The target is a cystatin domain-containing protein from Fagaceae, the beech and oak family. Its binding site combines a helical face with neighbouring strands and loops, offering nonpolar side chains bordered by charged ones.

Target sequence: MKALNCFYLLSLLTLSLYATAMGGTGVFLDKGGWQPIRDVKDPFIQTLGWISVTQHNKRTGPPLSFVEVFKADIRKDKGTYYRVDLTAKDRLVSKKYQAIILELEEGLDLMSFTPLGR

The starting design is a helical minibinder of 93 residues: SEEFRRLAEFALRQAERAEDPEDRDEFMIRYHFFRMIAAREARGLLDEGLAELAREIHRAARGGAPRFSPETRRKMRRYERRLRREYAERLLQ

The predicted pose of the binder on its target:
């Protein structure tokens, strides 16, 4: 992917990936304050899941195939954070993951991407 | 209107056919963008600025090229930031 050839919706994804690759340093707040998102099937929330998997894939291999978000939460505390529980396929096996995403002015930054047991 | 839903499906088909991973990602971004616009339209939340941007993207995409002009990309970034802010505000109310 060429940095000079970034597209702006793609640059949401690309800029966030660049920020993360260049050393994103955010500290997650693990205390309360998460509010459940009622409509997890909202396309915005599903897109957050897709972005999370795409950013994860660029940092690591092998690539995962995004399937769906099935639970999501939002937190506003000196920034806006999303926490999404998603299903993605590792090759042919569906596995569950939790991603935490920070909203920045320039884009979305994947702060963590961890397996949910099983 | 079904226009944005059809644009999303068209973008998905283009992503499925793309051989270059970066082109595939570009088409998937369009797919997700048009789905968000369609959902907002269905809720009566689509404002004139977002509708015009989506139509502008539609006109640019009819040629099948995977890339948009710098002007179009600047407009997309501006409205993307607005969409994120509005969505977060809605969820926290």
């Amino acid at each position: 992917m060429k940095a000079l050839n970034c597209f702006y919706l793609l640059s949401l994804l690309t800029l966030s990936l660049y920020a993360t690759a260049m050393g994103g340093t955010g500290v997650f707040l693990d205390k309360g304050g998460w509010q459940p998102i009622r409509d997890v099937k909202d396309p915005f929330i599903q897109t957050l899941g897709w972005i999370s998997v795409t950013q994860h894939n660029k940092r690591t291999g092998p690539p995962l195939s995004f399937v769906e978000v099935f639970k999501a939460d939002i937190r506003k505390d000196k920034g806006t954070y999303y926490r999404v529980d998603l299903t993605a396929k590792d090759r042919l096996v569906s596995k569950k993951y939790q991603a935490i995403i920070l909203e920045l002015e320039e884009g979305l930054d994947l702060m963590s991407f961890t397996p949910l047991g099983r | 209107s079904e226009e944005f839903r059809r644009l999303a499906e068209f973008a998905l088909r283009q992503a499925e056919r793309a051989e270059d991973p970066e082109d595939r990602d570009e088409f998937m971004i369009r797919y997700h963008f048009f789905r968000m616009i369609a959902a907002r339209e269905a809720r009566g939340l689509l404002d004139e600025g977002l509708a015009e941007l989506a139509r502008e993207i539609h006109r640019a995409a009819r040629g099948g090229a995977p890339r948009f002009s710098p002007e179009t990309r600047r407009k997309m970034r501006r409205y993307e930031r607005r969409l994120r802010r509005e969505y977060a505000e809605r969820l926290l109310q």

Binder helix 2 lies along target P43, F44, T47 and W50, while helix 4 reaches target I74, K76 and the stretch from E103 to L108. Every structure and binding outcome here is computed rather than measured. Each variant is compared with the template, the best design so far, from which it is made.

Problem. Does R81T/R84N strengthen or weaken the complex with the target?

Solution. It is predicted to weaken it. In helix 4, binder R81 rests against target E105, while R84 forms a salt bridge with target E103 and lies against F44, G107 and L108. The variant has no reliable docked position. Two short, neutral side chains probably lack the reach and charge that suit this acidic stretch.

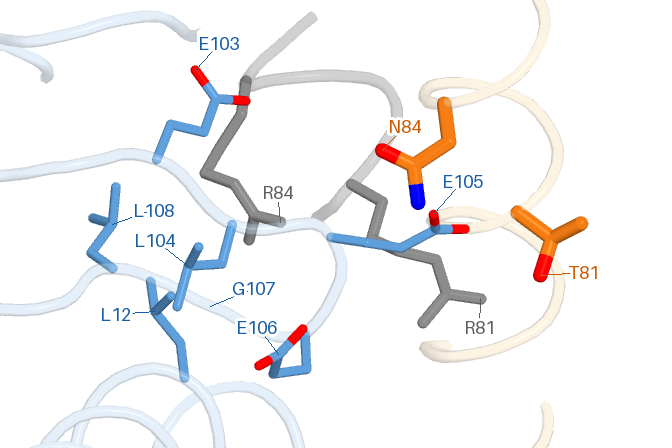
R84N and R81T overlaid on the template's pose near target E103, E105 and L108, with old side chains gray, new ones orange and target residues blue. These views use one predicted model apiece and draw its polar contacts as dashes; the text counts only contacts that most of the models share.

Problem. Would A39L/P66L/R90Y help or hurt the interaction?

Solution. Hurt, by prediction, leaving the binder's placement uncertain. Binder A39 sits against target P43, where leucine may be too bulky. Binder R90 only grazes target D42, and loop residue P66 has no lasting contact, though either change could contribute.

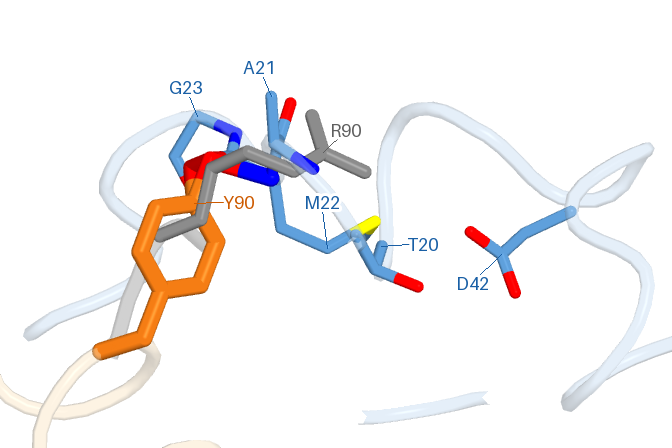
R90Y with target D42 and T20 through G23.

Problem. Can you tell whether F33E/R74Y/L92F damages the interface?

Solution. Yes, predicted binding suffers, and no dependable arrangement emerges. Of these binder residues, only L92 keeps in contact with the target, at I74 and K76. A rigid aromatic ring may fit those strands poorly, or the new charge at binder position 33 may disturb the fold.

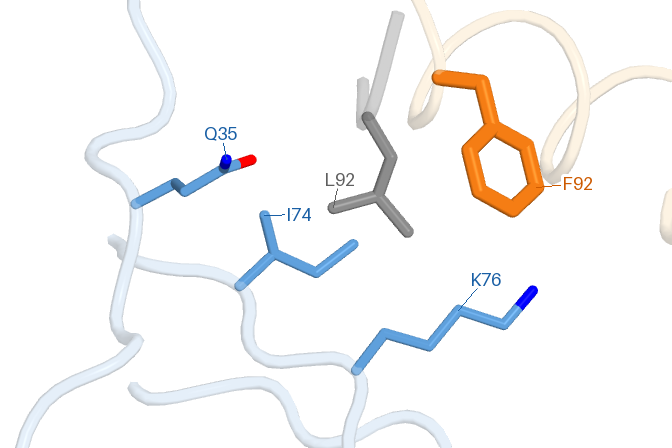
L92F overlaid on the template's pose beside target Q35, I74 and K76.

Problem. How does H32N/F33L/R77K compare with the template in affinity?

Solution. It falls short in predicted affinity and finds no clear binding mode. Binder H32 hydrogen-bonds to target T47 and leans on W50, a double role that asparagine, lacking a ring, may not fill. Lysine might also miss the hydrogen bond from binder R77 to target Y8. Binder F33 has no steady partner on the target.

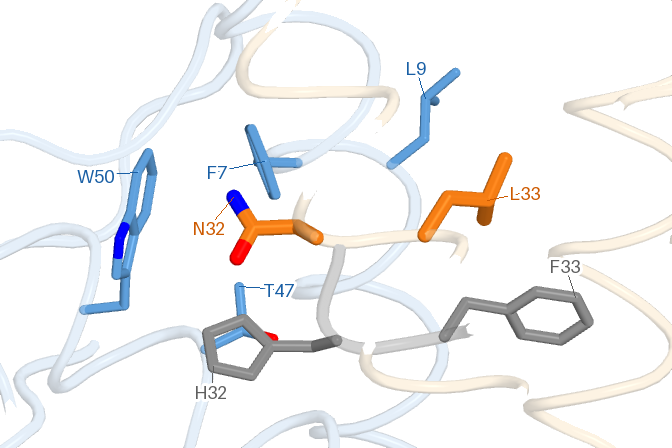
H32N and F33L with target F7, L9, T47 and W50.

Problem. Does E22Y/A39P/R90N strengthen or weaken the complex?

Solution. It weakens the modelled complex, whose geometry becomes uncertain. In the template, binder E22 hydrogen-bonds to the backbone of target M1, and binder R90 brushes target D42. Beyond changing those side chains, the variant puts proline, which cannot donate a backbone hydrogen bond, where helix 2 meets target P43. That could distort the contact surface.

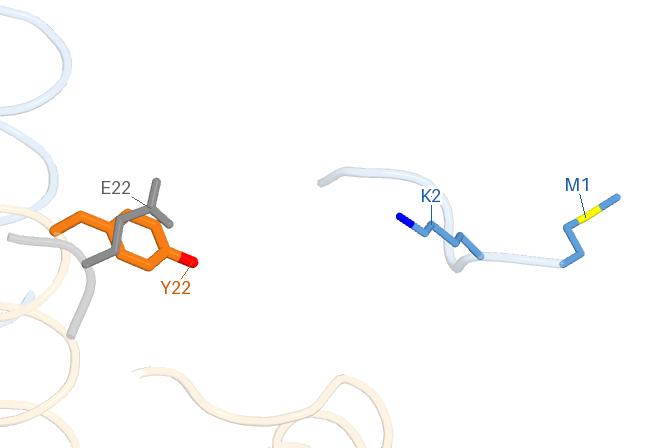
E22Y beside target M1 and K2.

Problem. Would E22R/F33L/R77Q help or hurt the interaction?

Solution. It is expected to hurt, with no convincing docked structure. Binder E22 and R77 hydrogen-bond to target M1 and Y8, respectively. Reversing one charge and removing the other may upset those bonds, although an indirect effect of F33L is also possible.

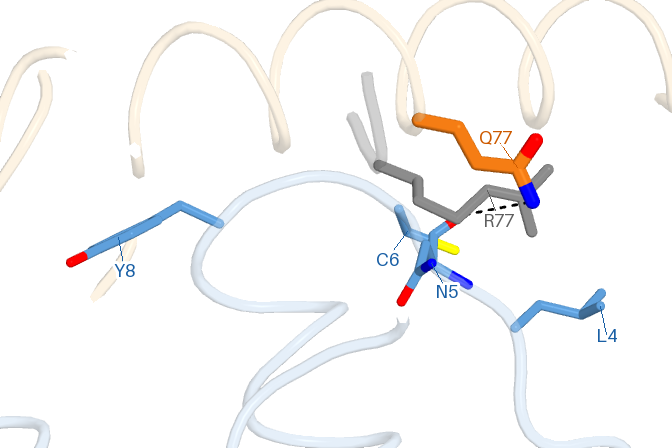
R77Q near target L4, N5, C6 and Y8.

Problem. Does L45A/R78P/L92S damage the interface?

Solution. No, predicted binding benefits, and this variant becomes the template. Binder S92 still touches target I74 but gives up leucine's contact with K76. The binder shifts: its I29 trades target L9 for L17, and its R43 loses salt bridges to target D39 and D42. These contacts do not explain the gain. Binder positions 45 and 78 have no steady target contact, though the proline might reshape helix 4.

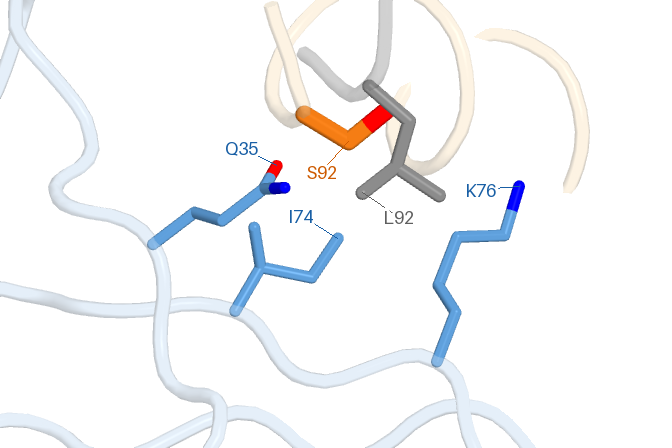
L92S beside target Q35, I74 and K76.

Problem. How does D25I/R67Q/F68Q compare with the template?

Solution. It falls far short in predicted affinity and cannot be placed reliably. Binder D25 forms a salt bridge with target K58, which isoleucine cannot preserve. That is a plausible cause, but binder loop residues R67 and F68, despite lacking steady target contacts, may support the fold.

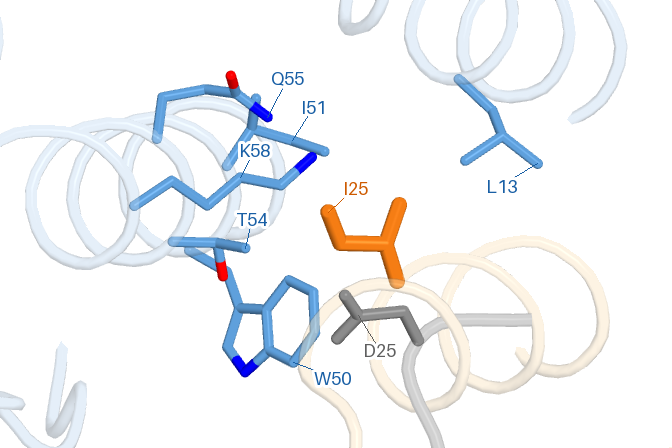
D25I with target W50, T54 and K58.

Problem. Does M36P/F68T/R90M strengthen or weaken the complex?

Solution. It greatly weakens the predicted complex, leaving no settled orientation. Binder M36 covers target P43 and F44, so proline probably removes useful surface while straining helix 2. Binder R90, which in this template pairs with target D42, also loses its charge. The contribution of the loop mutation F68T is unknown.

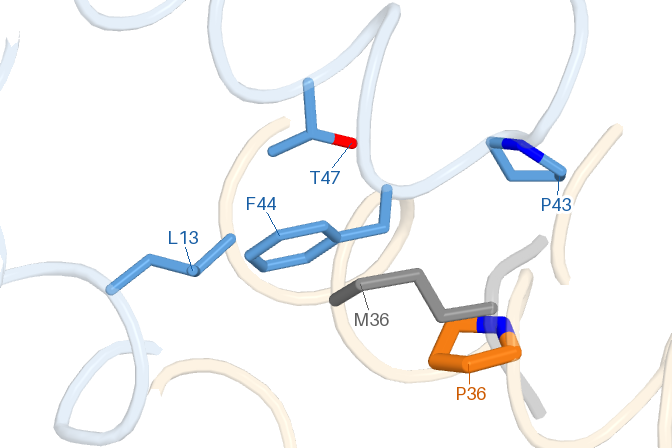
M36P overlaid on the template's pose near target P43, F44 and T47.

Problem. Would L7F/E52D/R62E help or hurt the interaction?

Solution. Help, by a large predicted margin, making this the new template. These positions in binder helices 1 and 3 have no steady target contact before or after. The binder moves, and its I29 leaves target L13 and L17. Altered internal packing or overall charge might be responsible, but the contacts offer no explanation.

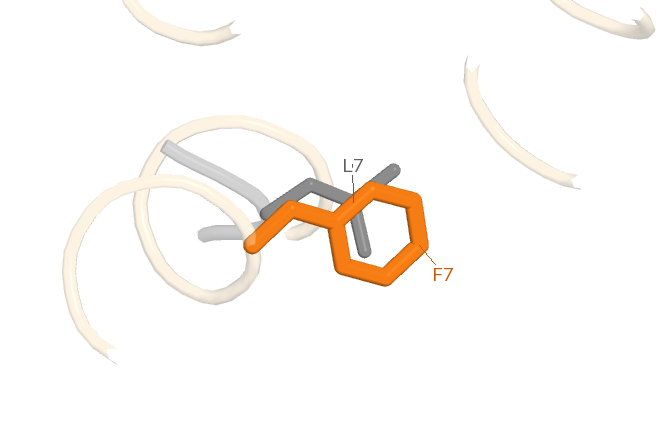
L7F, with no target residue near enough to be drawn.

Problem. Can you tell whether R84E/Y87F damages the interface?

Solution. Yes, predicted binding suffers badly, with no trustworthy docking. Binder R84 pairs with target E103 and hydrogen-bonds to the target backbone at L104 and E105. Glutamate cannot donate those bonds and probably repels E103. Binder Y87, which lies against target F44, keeps its ring but loses its hydroxyl, an effect that cannot be separated here.

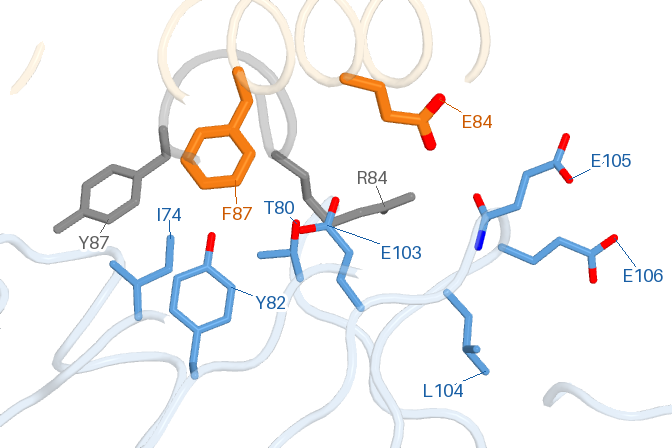
R84E and Y87F overlaid on the template's pose near target Y82, E103, L104 and E105.

Problem. How does M36E/M76K/E80D compare with the template?

Solution. Its predicted affinity is far lower, and its placement is unresolved. Binder M36 sits among nonpolar target residues L12, L13, P43 and F44, where burying a charge is probably costly. Binder M76 and E80 both touch target S11, with E80 also reaching target L12, so their replacements may add to the loss.

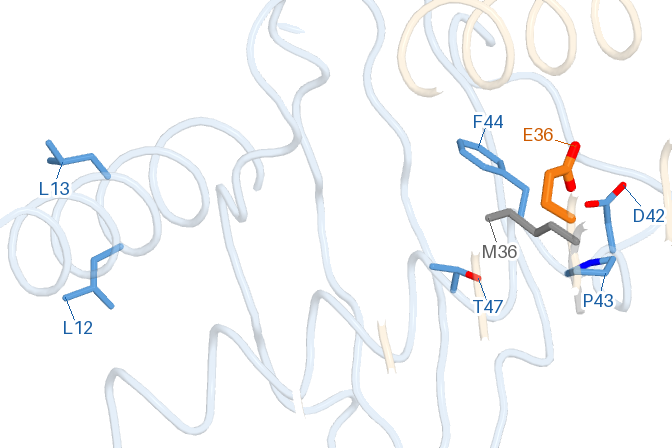
M36E with target L12, L13, D42, P43 and F44.

Problem. Does R73W/L83P/S92P strengthen or weaken the complex?

Solution. It is predicted to weaken it sharply, and no clear binding mode remains. Binder R73 rests on target Y8, binder L83 skims target L12, and binder S92 by now hydrogen-bonds to target K76. Helix 4 accepts proline at position 78, but two more may deform it, and the serine hydroxyl is lost as well.

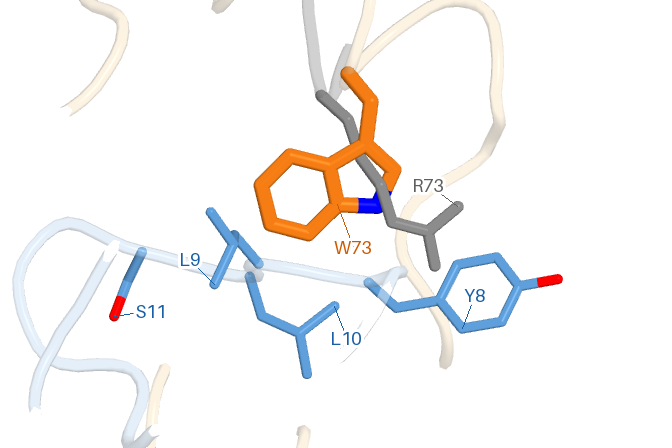
R73W overlaid on the template's pose beside target Y8 through S11.

Problem. Would D25E/F34Y/M36Q help or hurt the interaction?

Solution. Help, by prediction, and all three mutations carry forward. The longer binder E25 keeps the salt bridge to target K58 and also reaches W50. Binder Q36 leaves target L12 and L13, stays against P43 and F44, and adds a hydrogen bond to T47. Glutamine plausibly suits this spot because it offers methionine's reach and a polar tip without glutamate's charge. Binder position 34 still has no steady contact, while a shift brings binder R84 against target F44.

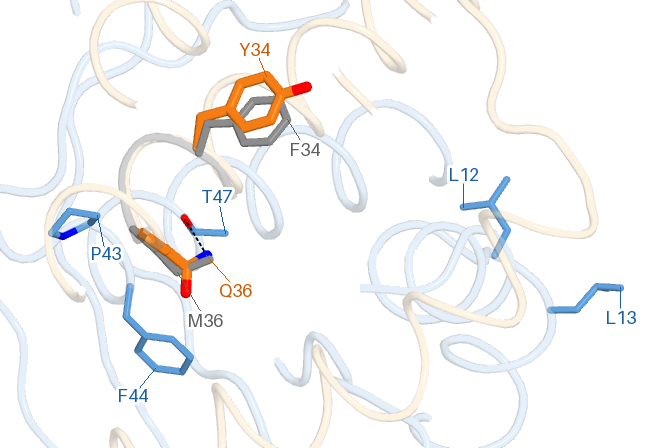
M36Q and F34Y with target P43, F44 and T47.

Problem. Does E80Q/L83I damage the interface?

Solution. No, binding is expected to benefit, and this variant becomes the template. Binder I83 meets target F44, whereas leucine has no lasting contact in the preceding template. Binder Q80 gives up glutamate's contact with target L9. Better nonpolar coverage of F44 is a reasonable explanation, though removing a negative charge may also matter.

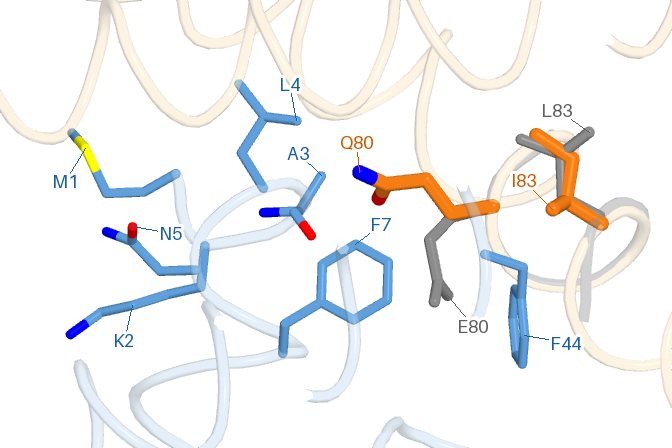
E80Q and L83I with target N5, F7 and F44.

Problem. How does R73S/R84S compare with the template?

Solution. It falls far short in modelled affinity. Binder R84 spans target F44, E103, G107 and L108 and hydrogen-bonds to the E105 backbone, whereas serine scarcely reaches E103. The binder shifts, losing its H32 hydrogen bond to target T47 and its R35 and I83 contacts with target P43 and F44. New contacts from binder F68 and M76 to target N5 and C6 do not compensate. Since binder R73 only grazes the target, R84S is the likelier cause.

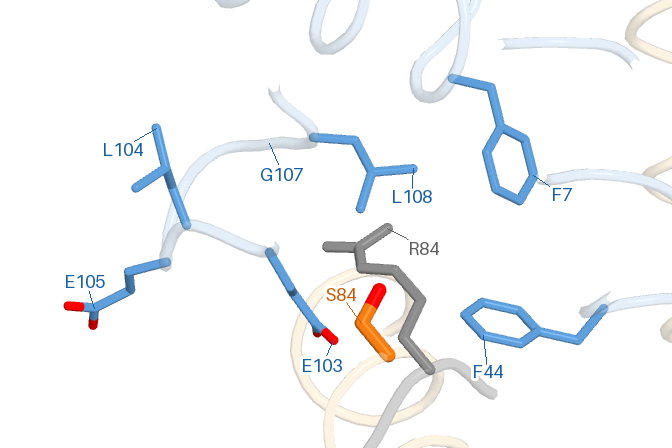
R84S with target F44, E103, E105, G107 and L108.

Problem. Does I37L/E48P/A60Q strengthen or weaken the complex?

Solution. It weakens the predicted complex. None of these positions in binder helices 2 and 3 steadily touches the target, yet the binder moves, separating its I83 from target F44 and breaking its S92 hydrogen bond to target K76. A change in how the helices fit together may be reaching the interface.

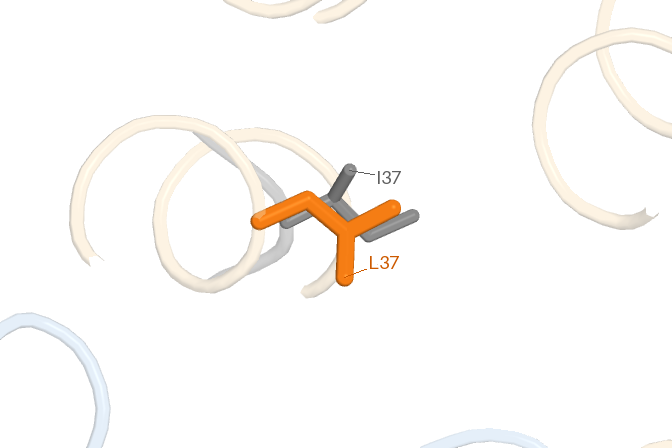
I37L, with no target residue close enough to show.

Problem. Would I29T/Y34F/K75R help or hurt the interaction?

Solution. Neither, really: predicted binding is about the same, and the template stays. The smaller binder T29 retains little of isoleucine's contact with target W50, while binder E25 gains contact with target T54, perhaps offsetting the loss. Binder positions 34 and 75 remain without steady target partners.

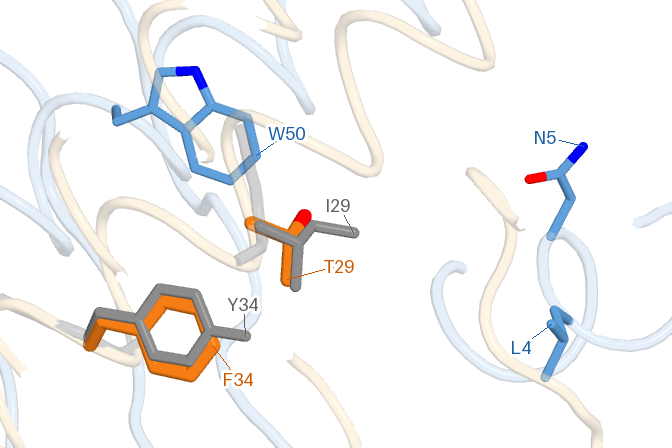
I29T and Y34F with target L4, N5 and W50.

Problem. Can you tell whether R74S/A88L damages the interface?

Solution. Binding is predicted to hold at about the same level, so the template is kept. Binder A88 makes a backbone hydrogen bond to target K76, while leucine instead rests on target T80. As the binder shifts, its R35 leaves target P43 and its S92 loses the bond to target K76. Gains and losses may balance. Binder position 74 has no lasting contact either way.

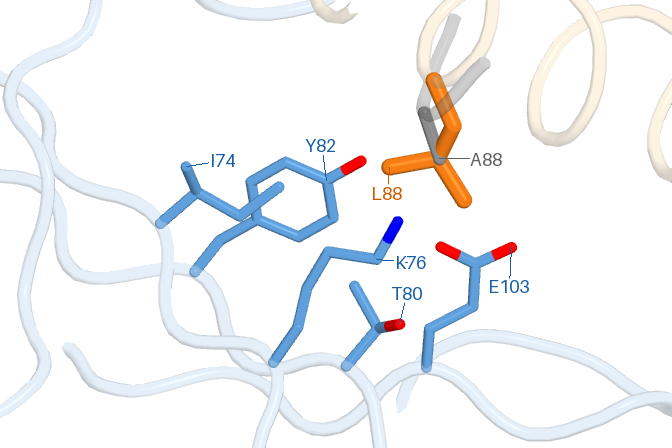
A88L near target I74, K76, T80 and Y82.

The best design overall is the template established by E80Q/L83I, which also carries L45A/R78P/L92S, L7F/E52D/R62E and D25E/F34Y/M36Q. It has a confidently modelled interface and is predicted to bind far better than the starting design.

Final sequence: SEEFRRFAEFALRQAERAEDPEDREEFMIRYHFYRQIAAREARGALDEGLADLAREIHRAAEGGAPRFSPETRRKMRPYQRRIRREYAERLSQ

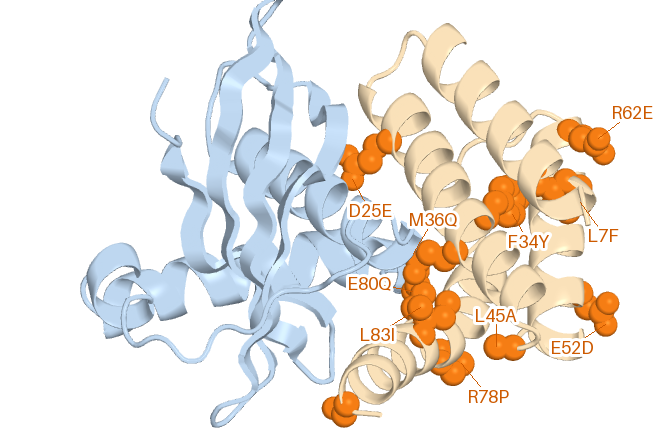
The whole final complex, with the target pale blue, the binder pale orange and side chains that differ from the start as orange spheres.

The predictions favor a binder that engages this target with two helices, although mutations made in groups leave each residue's role an inference. On binder helix 2, they favor an acidic side chain at 25 for target K58, histidine at 32 for target T47 and W50, and a long, neutral side chain at 36, with glutamine serving target P43, F44 and T47. Binder M28 and I29 cover target W50, with threonine apparently tolerated at 29, while binder R35 and a small A39 meet target P43.

On helix 4, the most consistent preference is arginine at 84, reaching target F44 and the E103 to L108 stretch. Binder I83 and Y87 add nonpolar contact with target F44, and binder L91 covers target I37 and I74. A positive R90 and a small, polar S92 on the binder complement target D42 and K76.

The predictions disfavor variants that shorten binder R84 or reverse its charge, remove the charge at 25 or 90, add a negative charge at 36, or put proline at interface positions 36, 39, 83 or 92. Positions away from the target also deserve attention, since changing them can move predicted binding in either direction.